# A nanobody against Pectinidae thioredoxin

Target, thioredoxin from Pectinidae: MKDVYNMEQFETILREAGNKLVVVDFKATWCGPCKAIGPVYKNMAENEEYKNVVFCTVDVDEAPEVAEEYEVEMMPAFMFFKNGKKIKEILGANKDKIKSFIEETM

Starting binder, a nanobody of 122 residues: QVQLQESGGGSVQPGGSLTLSCAASGYAIINYIVGWFRQAPGKENEGVAAIHGKRGLKTYADSVKGRFTISRDNAKDTVYLRMNSLKPEDTAIYYCASILSGDWFGGNPDYWGQGTQVTVSS

In silico complex, binder last:
Amino acid sequence: MKDVYNMEQFETILREAGNKLVVVDFKATWCGPCKAIGPVYKNMAENEEYKNVVFCTVDVDEAPEVAEEYEVEMMPAFMFFKNGKKIKEILGANKDKIKSFIEETM
Amino acid sequence: QVQLQESGGGSVQPGGSLTLSCAASGYAIINYIVGWFRQAPGKENEGVAAIHGKRGLKTYADSVKGRFTISRDNAKDTVYLRMNSLKPEDTAIYYCASILSGDWFGGNPDYWGQGTQVTVSS
Repeated sequence: MKDVYNMEQFETILREAGNKLVVVDFKATWCGPCKAIGPVYKNMAENEEYKNVVFCTVDVDEAPEVAEEYEVEMMPAFMFFKNGKKIKEILGANKDKIKSFIEETM
Repeated sequence: QVQLQESGGGSVQPGGSLTLSCAASGYAIINYIVGWFRQAPGKENEGVAAIHGKRGLKTYADSVKGRFTISRDNAKDTVYLRMNSLKPEDTAIYYCASILSGDWFGGNPDYWGQGTQVTVSS
């Protein structure tokens, strides 16, 4: 799992992922639902079934320029990228929707 | 002296709407995360919604997402919770709370209001 702190780091992750699915969890320490889904997200990142998926986290208070670039307004927000482009956004801590979309697109 | 004063509580029928207000004095909400907790009889305190005063970033408990809307007016130092499609399960004392930073749902907020009762029943 990759912690993102600035735009240069994130852009490098997107380039190095190639055609792999990249998932980004936008979170904050003051966001209860973010904390509740955190262990579930970490378990997905550690699951061998998803070894070809790149899992990232962005703390919106530690990396505000990344959150601003992607216009995050509500948390948690999960954004999905392929070939450097955002292809989906899931708002809220809906683990089943997140898991289903990963499995459809990885 | 910092104070948070809730208003707008009351009784409504299921499906009804209420708007809660939290007026802050003694500090500017722009520098804080401000939000709402609720406690139903016999239940633990539950975080409902929070908003970052400066940046406007929001979070909602899953049980209220889509029905409740948090907003703020930094010029009036006031935070609002518009509650639509109310259910009997939303019956609780609602507390306004604020914290400068850190763990909103896991930590102790710096300031608490005195609470306002919301009752949803026929």

Structures and binding outcomes here are all computational predictions, not assay results. Numbering is sequential along each chain and follows no antibody scheme.

## The site

The site centers on target Trp30, beside the active-site Cys31. Binder Ile33, Ala50, His52, Leu57, Thr59, Trp104 and Phe105 surround this tryptophan. Binder residues 58 and 59 hydrogen-bond to the target backbone at Glu73 and Met75, while framework Tyr60 and Lys65 lean on target Met74. Salt bridges join binder Arg55 to target Asp61 and binder Asp103 to target Lys35.

Each trial mutates the template, meaning the best design so far.

## CDR2 against Trp30 and the Glu73–Met75 stretch

Trial 1 is L57I/T59R/D103S. Leu57 contacts target Trp30, Val60, Val72 and Glu73; Thr59 touches Trp30 and Cys31 and bonds to the Met75 backbone; Asp103 pairs with Lys35. Predicted affinity is sharply reduced, and no reliable complex emerges. A long arginine may not fit the threonine's niche, but the three mutations cannot be separated.

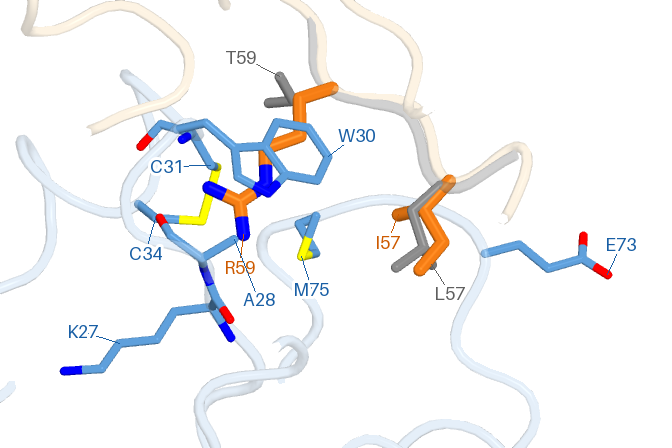
L57I and T59R laid onto the template's pose near target Trp30, Cys31, Glu73 and Met75, with old side chains gray, new ones orange and target residues blue. The close-ups each come from a single predicted structure, whose polar contacts are dashed; a bond that most other predictions lack is treated as absent in the text.

Trial 2, A50V, changes an alanine that lies against target Trp30. The mutation strongly disfavors binding in the model, leaving the binder without a dependable placement. There is probably no room for two more methyl groups beside the indole ring.

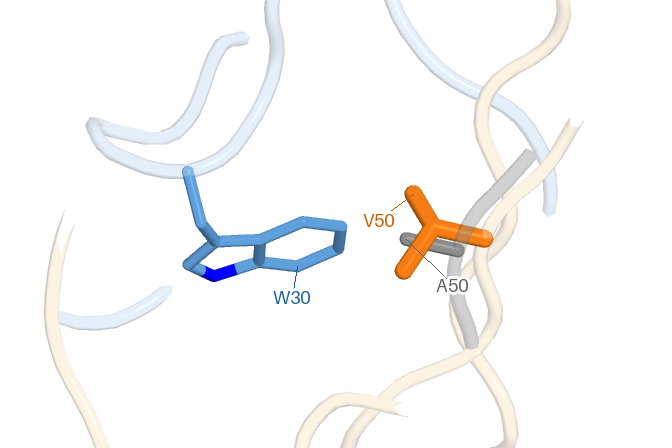
A50V beside target Trp30.

Trial 3 is K58Y. Lys58 engages target Glu73 and Met75 only through backbone hydrogen bonds. In terms of predicted binding, this is an improvement, and it becomes the template. Tyr58 keeps those bonds and also packs against Glu73 and Met74, so its ring likely adds useful buried surface. Binder Arg55 gains contact with target Pro64, and binder Lys65 trades contact with Gly92 for a bond to the Leu91 backbone.

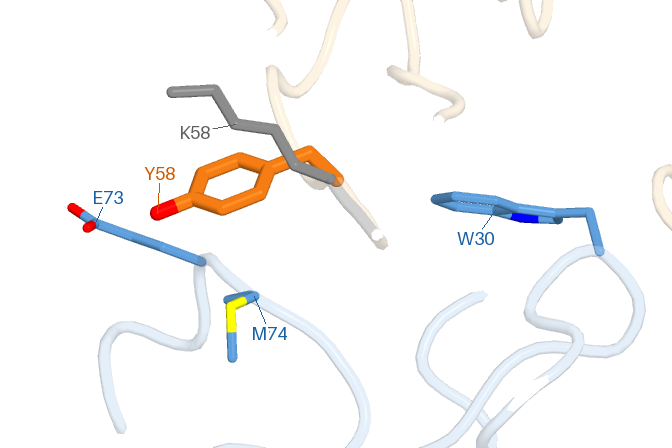
K58Y with target Trp30, Glu73 and Met74.

## The charged contacts at Lys35 and Asp61

Trial 4, D103Q, replaces the aspartate that touches and pairs with target Lys35. Computed affinity is essentially unchanged, and the template stays. Gln103 makes no lasting contact, which suggests that the salt bridge contributes little, as is common where water competes for the charges.

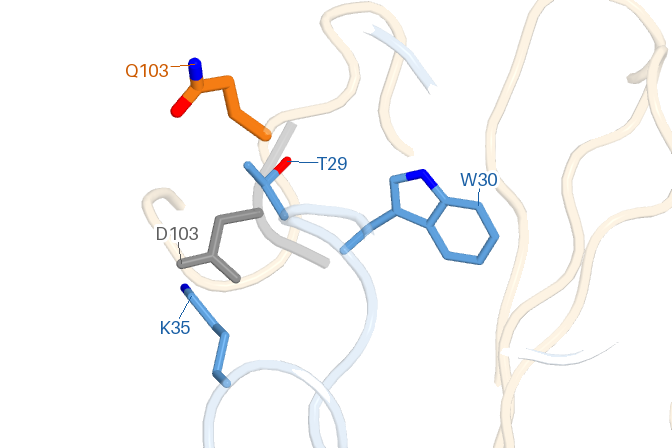
D103Q with target Thr29, Trp30 and Lys35.

Trial 5, H52R, alters a histidine resting on target Trp30. The model has it strongly disfavoring binding. Arg52 still touches Trp30 and forms a salt bridge with Asp61, but binder Arg55 loses its hold on Asp61, Val60 and Pro64, bonding to the Val72 backbone instead. The new arginine appears to displace a better-placed one.

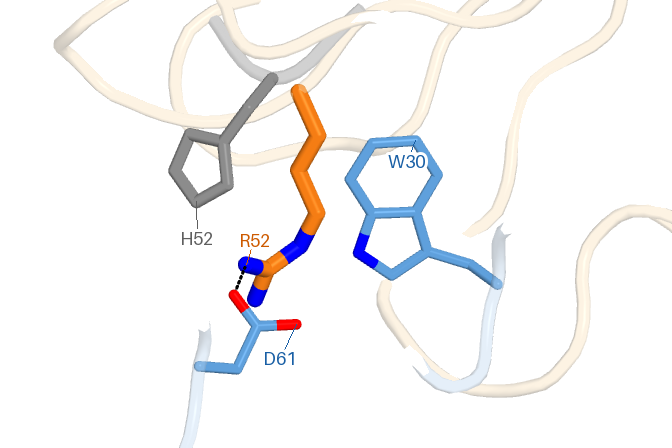
H52R with target Trp30 and Asp61.

Trial 6 is R55P. Arg55 pairs with target Asp61, bonds to the Val60 backbone and touches Pro64. For predicted binding this is a large step backward, with no trustworthy pose. Proline offers neither the charge nor the reach, and may also distort the CDR2 turn.

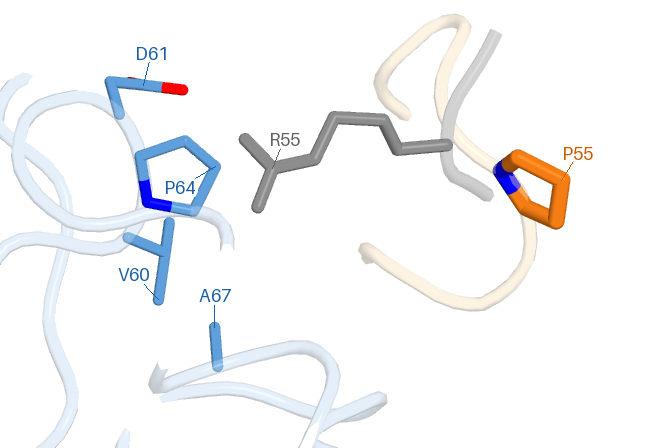
R55P with target Val60, Asp61, Pro64 and Ala67.

## The Met74 contact and the flanking loops

Trial 7 is I29V/Y58A. Ile29 in CDR1 has no persistent target contact, while Tyr58 covers target Glu73 and Met74. Expected affinity is greatly reduced. Val29 remains out of contact, Ala58 keeps only the backbone bonds, and binder Arg55 loses its bond to Val60. Removing the ring is the likelier cause, though an indirect effect of I29V is possible.

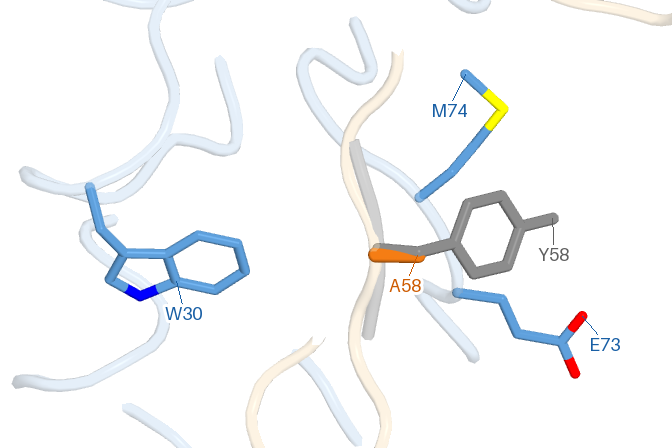
Y58A with target Trp30, Glu73 and Met74.

Trial 8, L100K/F105S, is in CDR3. Leu100 makes no steady contact, and Phe105 packs against target Trp30, Cys31 and Gly32. The pair favors binding in the prediction and is carried forward. Neither new residue holds on to the target, and binder Asp103 loses its packing against Lys35 while keeping the salt bridge. The contacts do not explain the gain, and neither mutation can take the credit alone.

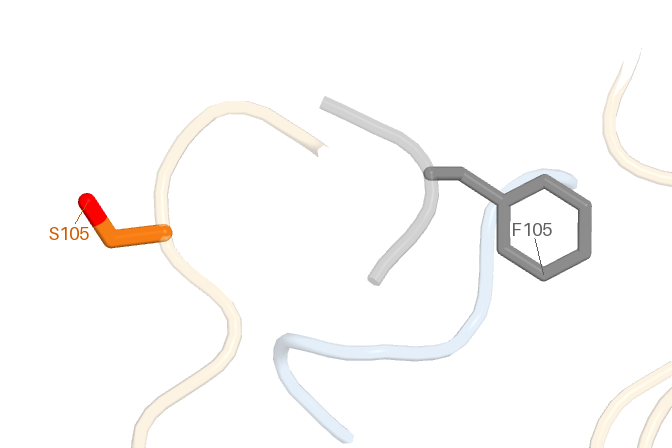
F105S, with the old binder laid onto the new pose and no target residue near enough to draw.

## CDR2 together with CDR3

Trial 9 is H52F/Y58K/G106S. His52 rests on target Trp30, Tyr58 on Glu73 and Met74, and Gly106 has no regular contact. Modelled binding falls far behind the template's, and no credible pose is found. Lys58 supported a complex in the starting design, so its return seems an incomplete explanation; phenylalanine at 52 may crowd Trp30.

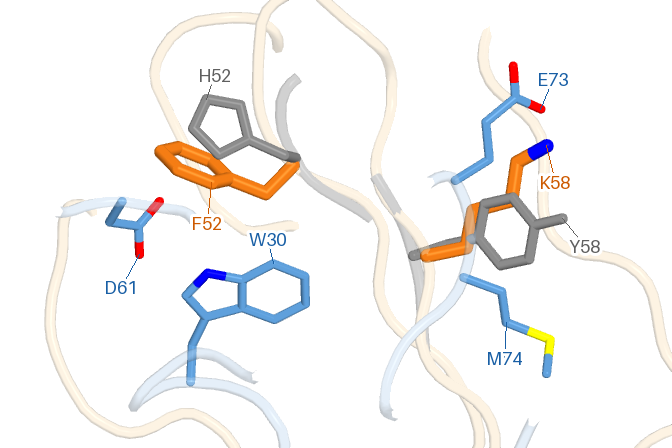
H52F and Y58K with target Trp30, Asp61, Glu73 and Met74.

Trial 10 is Y58S/T59P/G102N. Tyr58 and Thr59 bind along target Glu73 to Met75, with Thr59 also touching Trp30 and Cys31; Gly102 has no steady contact in this template. Predicted affinity drops steeply, and the complex cannot be placed reliably. Serine gives up the ring, while proline removes a hydroxyl and a backbone NH, plausibly upsetting the pairing with the target. The share due to each mutation is unknown.

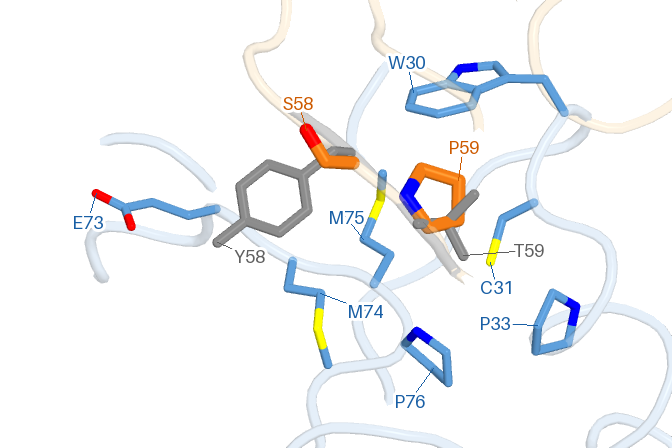
Y58S and T59P laid onto the template's pose near target Trp30, Cys31, Glu73, Met74 and Met75.

Trial 11 is L57S/G102D. Leu57 now sits among target Trp30, Val60, Val72, Glu73 and Met75, and Gly102 lacks a stable contact. The pair is computed to disfavor binding heavily. Ser57 only grazes its neighbors, Asp102 finds no partner, and binder Arg55 loses its bond to Val60. A small polar side chain probably leaves this hydrophobic pocket underfilled, although G102D may contribute.

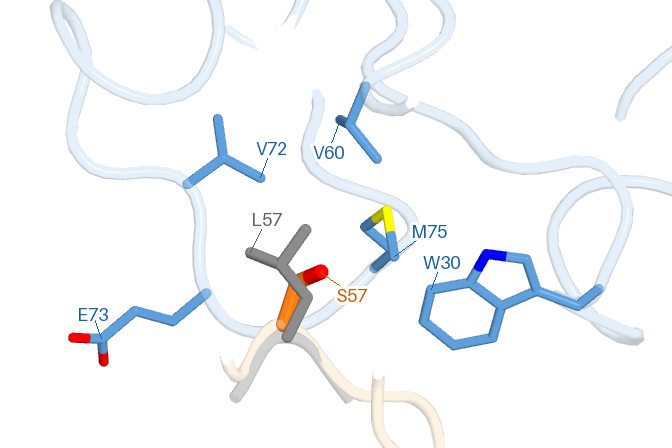
L57S with target Trp30, Val60, Val72, Glu73 and Met75.

Trial 12 is H52F/Y58K/G107A. His52 contacts target Trp30, Tyr58 contacts Glu73 and Met74, and Gly107 just brushes Lys35. In predicted binding this is a major setback, without a convincing pose. The same result with a different CDR3 mutation in trial 9 points toward the shared H52F/Y58K pair.

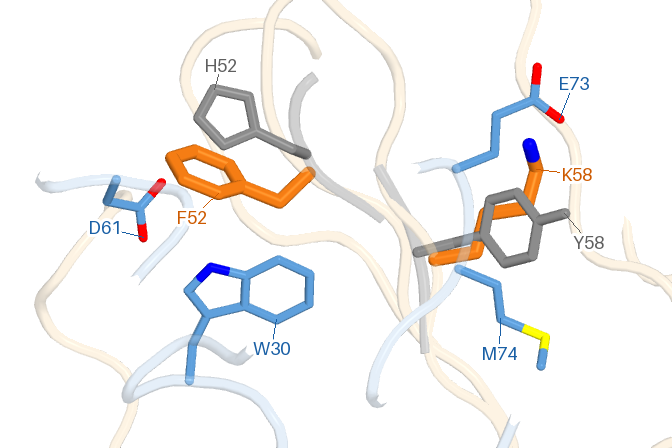
H52F and Y58K beside target Trp30, Asp61, Glu73 and Met74.

Trial 13, R55Y/Y58K/T59I, changes the residues that hold target Asp61, Met74 and the Met75 backbone, respectively. Modelled affinity is much reduced, and the binder has no reliable placement. A charge, a ring and a hydroxyl leave their positions together, and any of these losses could contribute.

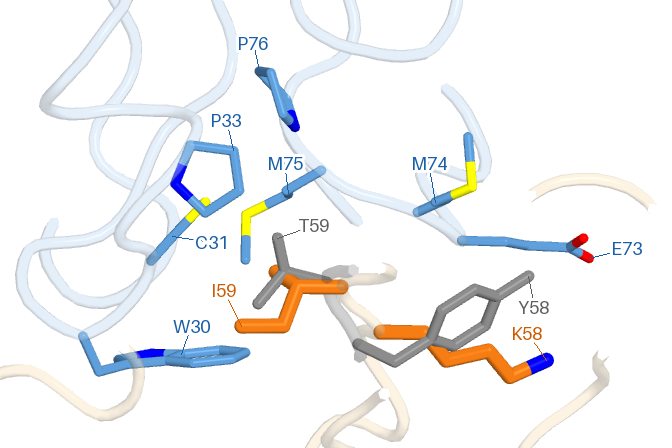
Y58K and T59I with target Trp30, Cys31, Glu73, Met74 and Met75.

## The Val72 pocket and the aromatic contacts

Trial 14 is V34T/L57I/G106S. Val34 and Gly106 have no sustained target contact, while Leu57 occupies the pocket lined by target Trp30, Val60, Val72, Glu73 and Met75. The combination favors predicted binding and becomes the template. Ile57 keeps all those contacts except Glu73, Thr34 and Ser106 add none, and binder Arg55 loses its bond to Val60. Isoleucine may fit the pocket better, or the other mutations may settle the loops. Either way, L57I and G106S are tolerated here, which shifts suspicion in trials 1 and 9 toward the mutations that accompany them.

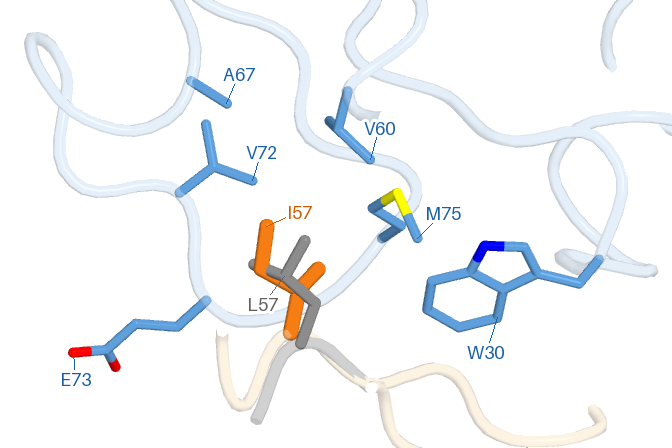
L57I with target Trp30, Val60, Ala67, Val72, Glu73 and Met75.

Trial 15, W104F, shrinks a tryptophan that packs against target Trp30. For computed binding it is a step backward. Phe104 keeps no steady contact, and binder Gly102 loses the backbone hydrogen bond it makes to target Thr29 in this template. The larger indole may be needed both to reach Trp30 and to position CDR3.

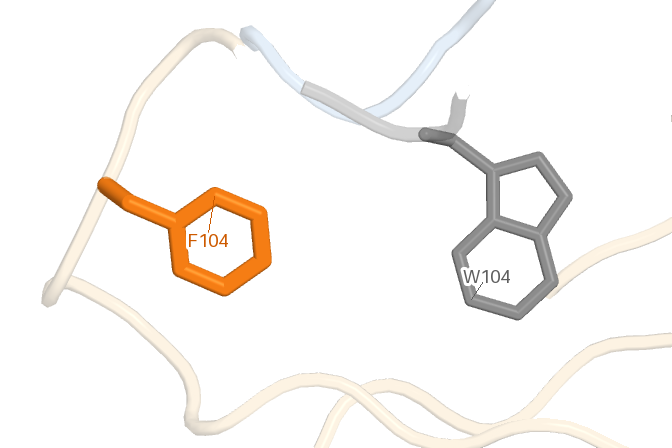
W104F, with the old binder laid onto the new pose and no target residue near enough to draw.

Trial 16, Y58K, replaces only the tyrosine lying on target Glu73 and Met74. Predicted affinity is reduced, so the template stays. Lys58 retains the backbone bonds but loses the packing. This mirrors trial 3 and supports a contribution from the ring itself.

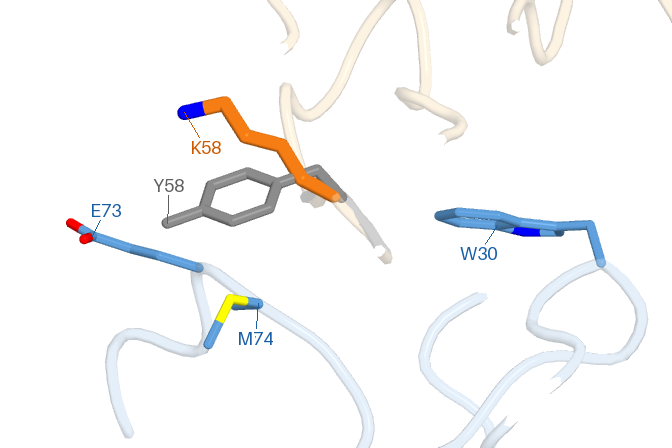
Y58K with target Trp30, Glu73 and Met74.

## The complete interface

The best design comes from trial 14 and carries V34T/L57I/K58Y/L100K/F105S/G106S. It is predicted to bind far better than the starting nanobody, with a confidently modelled interface.

Final binder: QVQLQESGGGSVQPGGSLTLSCAASGYAIINYITGWFRQAPGKENEGVAAIHGKRGIYTYADSVKGRFTISRDNAKDTVYLRMNSLKPEDTAIYYCASIKSGDWSSGNPDYWGQGTQVTVSS

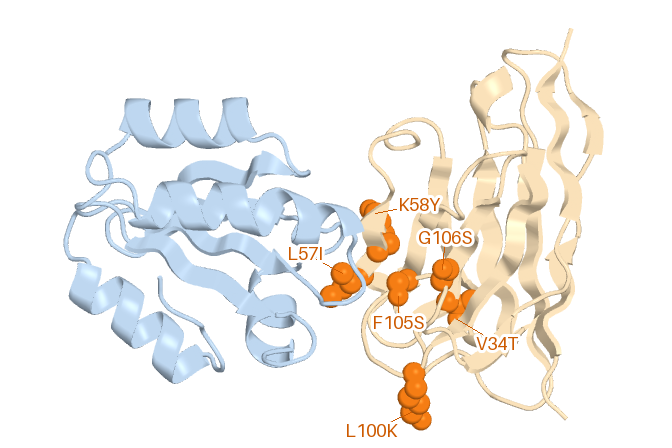
The whole final complex, with the target pale blue, the binder pale orange and side chains that differ from the start as orange spheres.

## What this target wants

The predictions favor a close fit around target Trp30, with a small alanine at binder position 50, histidine at 52 and tryptophan at 104. Position 57 suits an aliphatic side chain, isoleucine or leucine, that fills the pocket by target Val60, Val72 and Met75. Tyrosine at 58 adds packing against Glu73 and Met74 to the backbone bonds. Threonine at 59 is worth keeping, though its replacements appear only in combinations. Binder Ile33, Tyr60 and Lys65 also make contacts but remain untested.

Of the salt bridges, the model appears to value binder Arg55 with target Asp61, whereas binder Asp103 can give way to glutamine, and the ring of binder Phe105 is dispensable alongside L100K. The predictions argue against added bulk at 50 or 52, a competing arginine beside Arg55, proline in CDR2, and smaller side chains at 57, 58 or 104.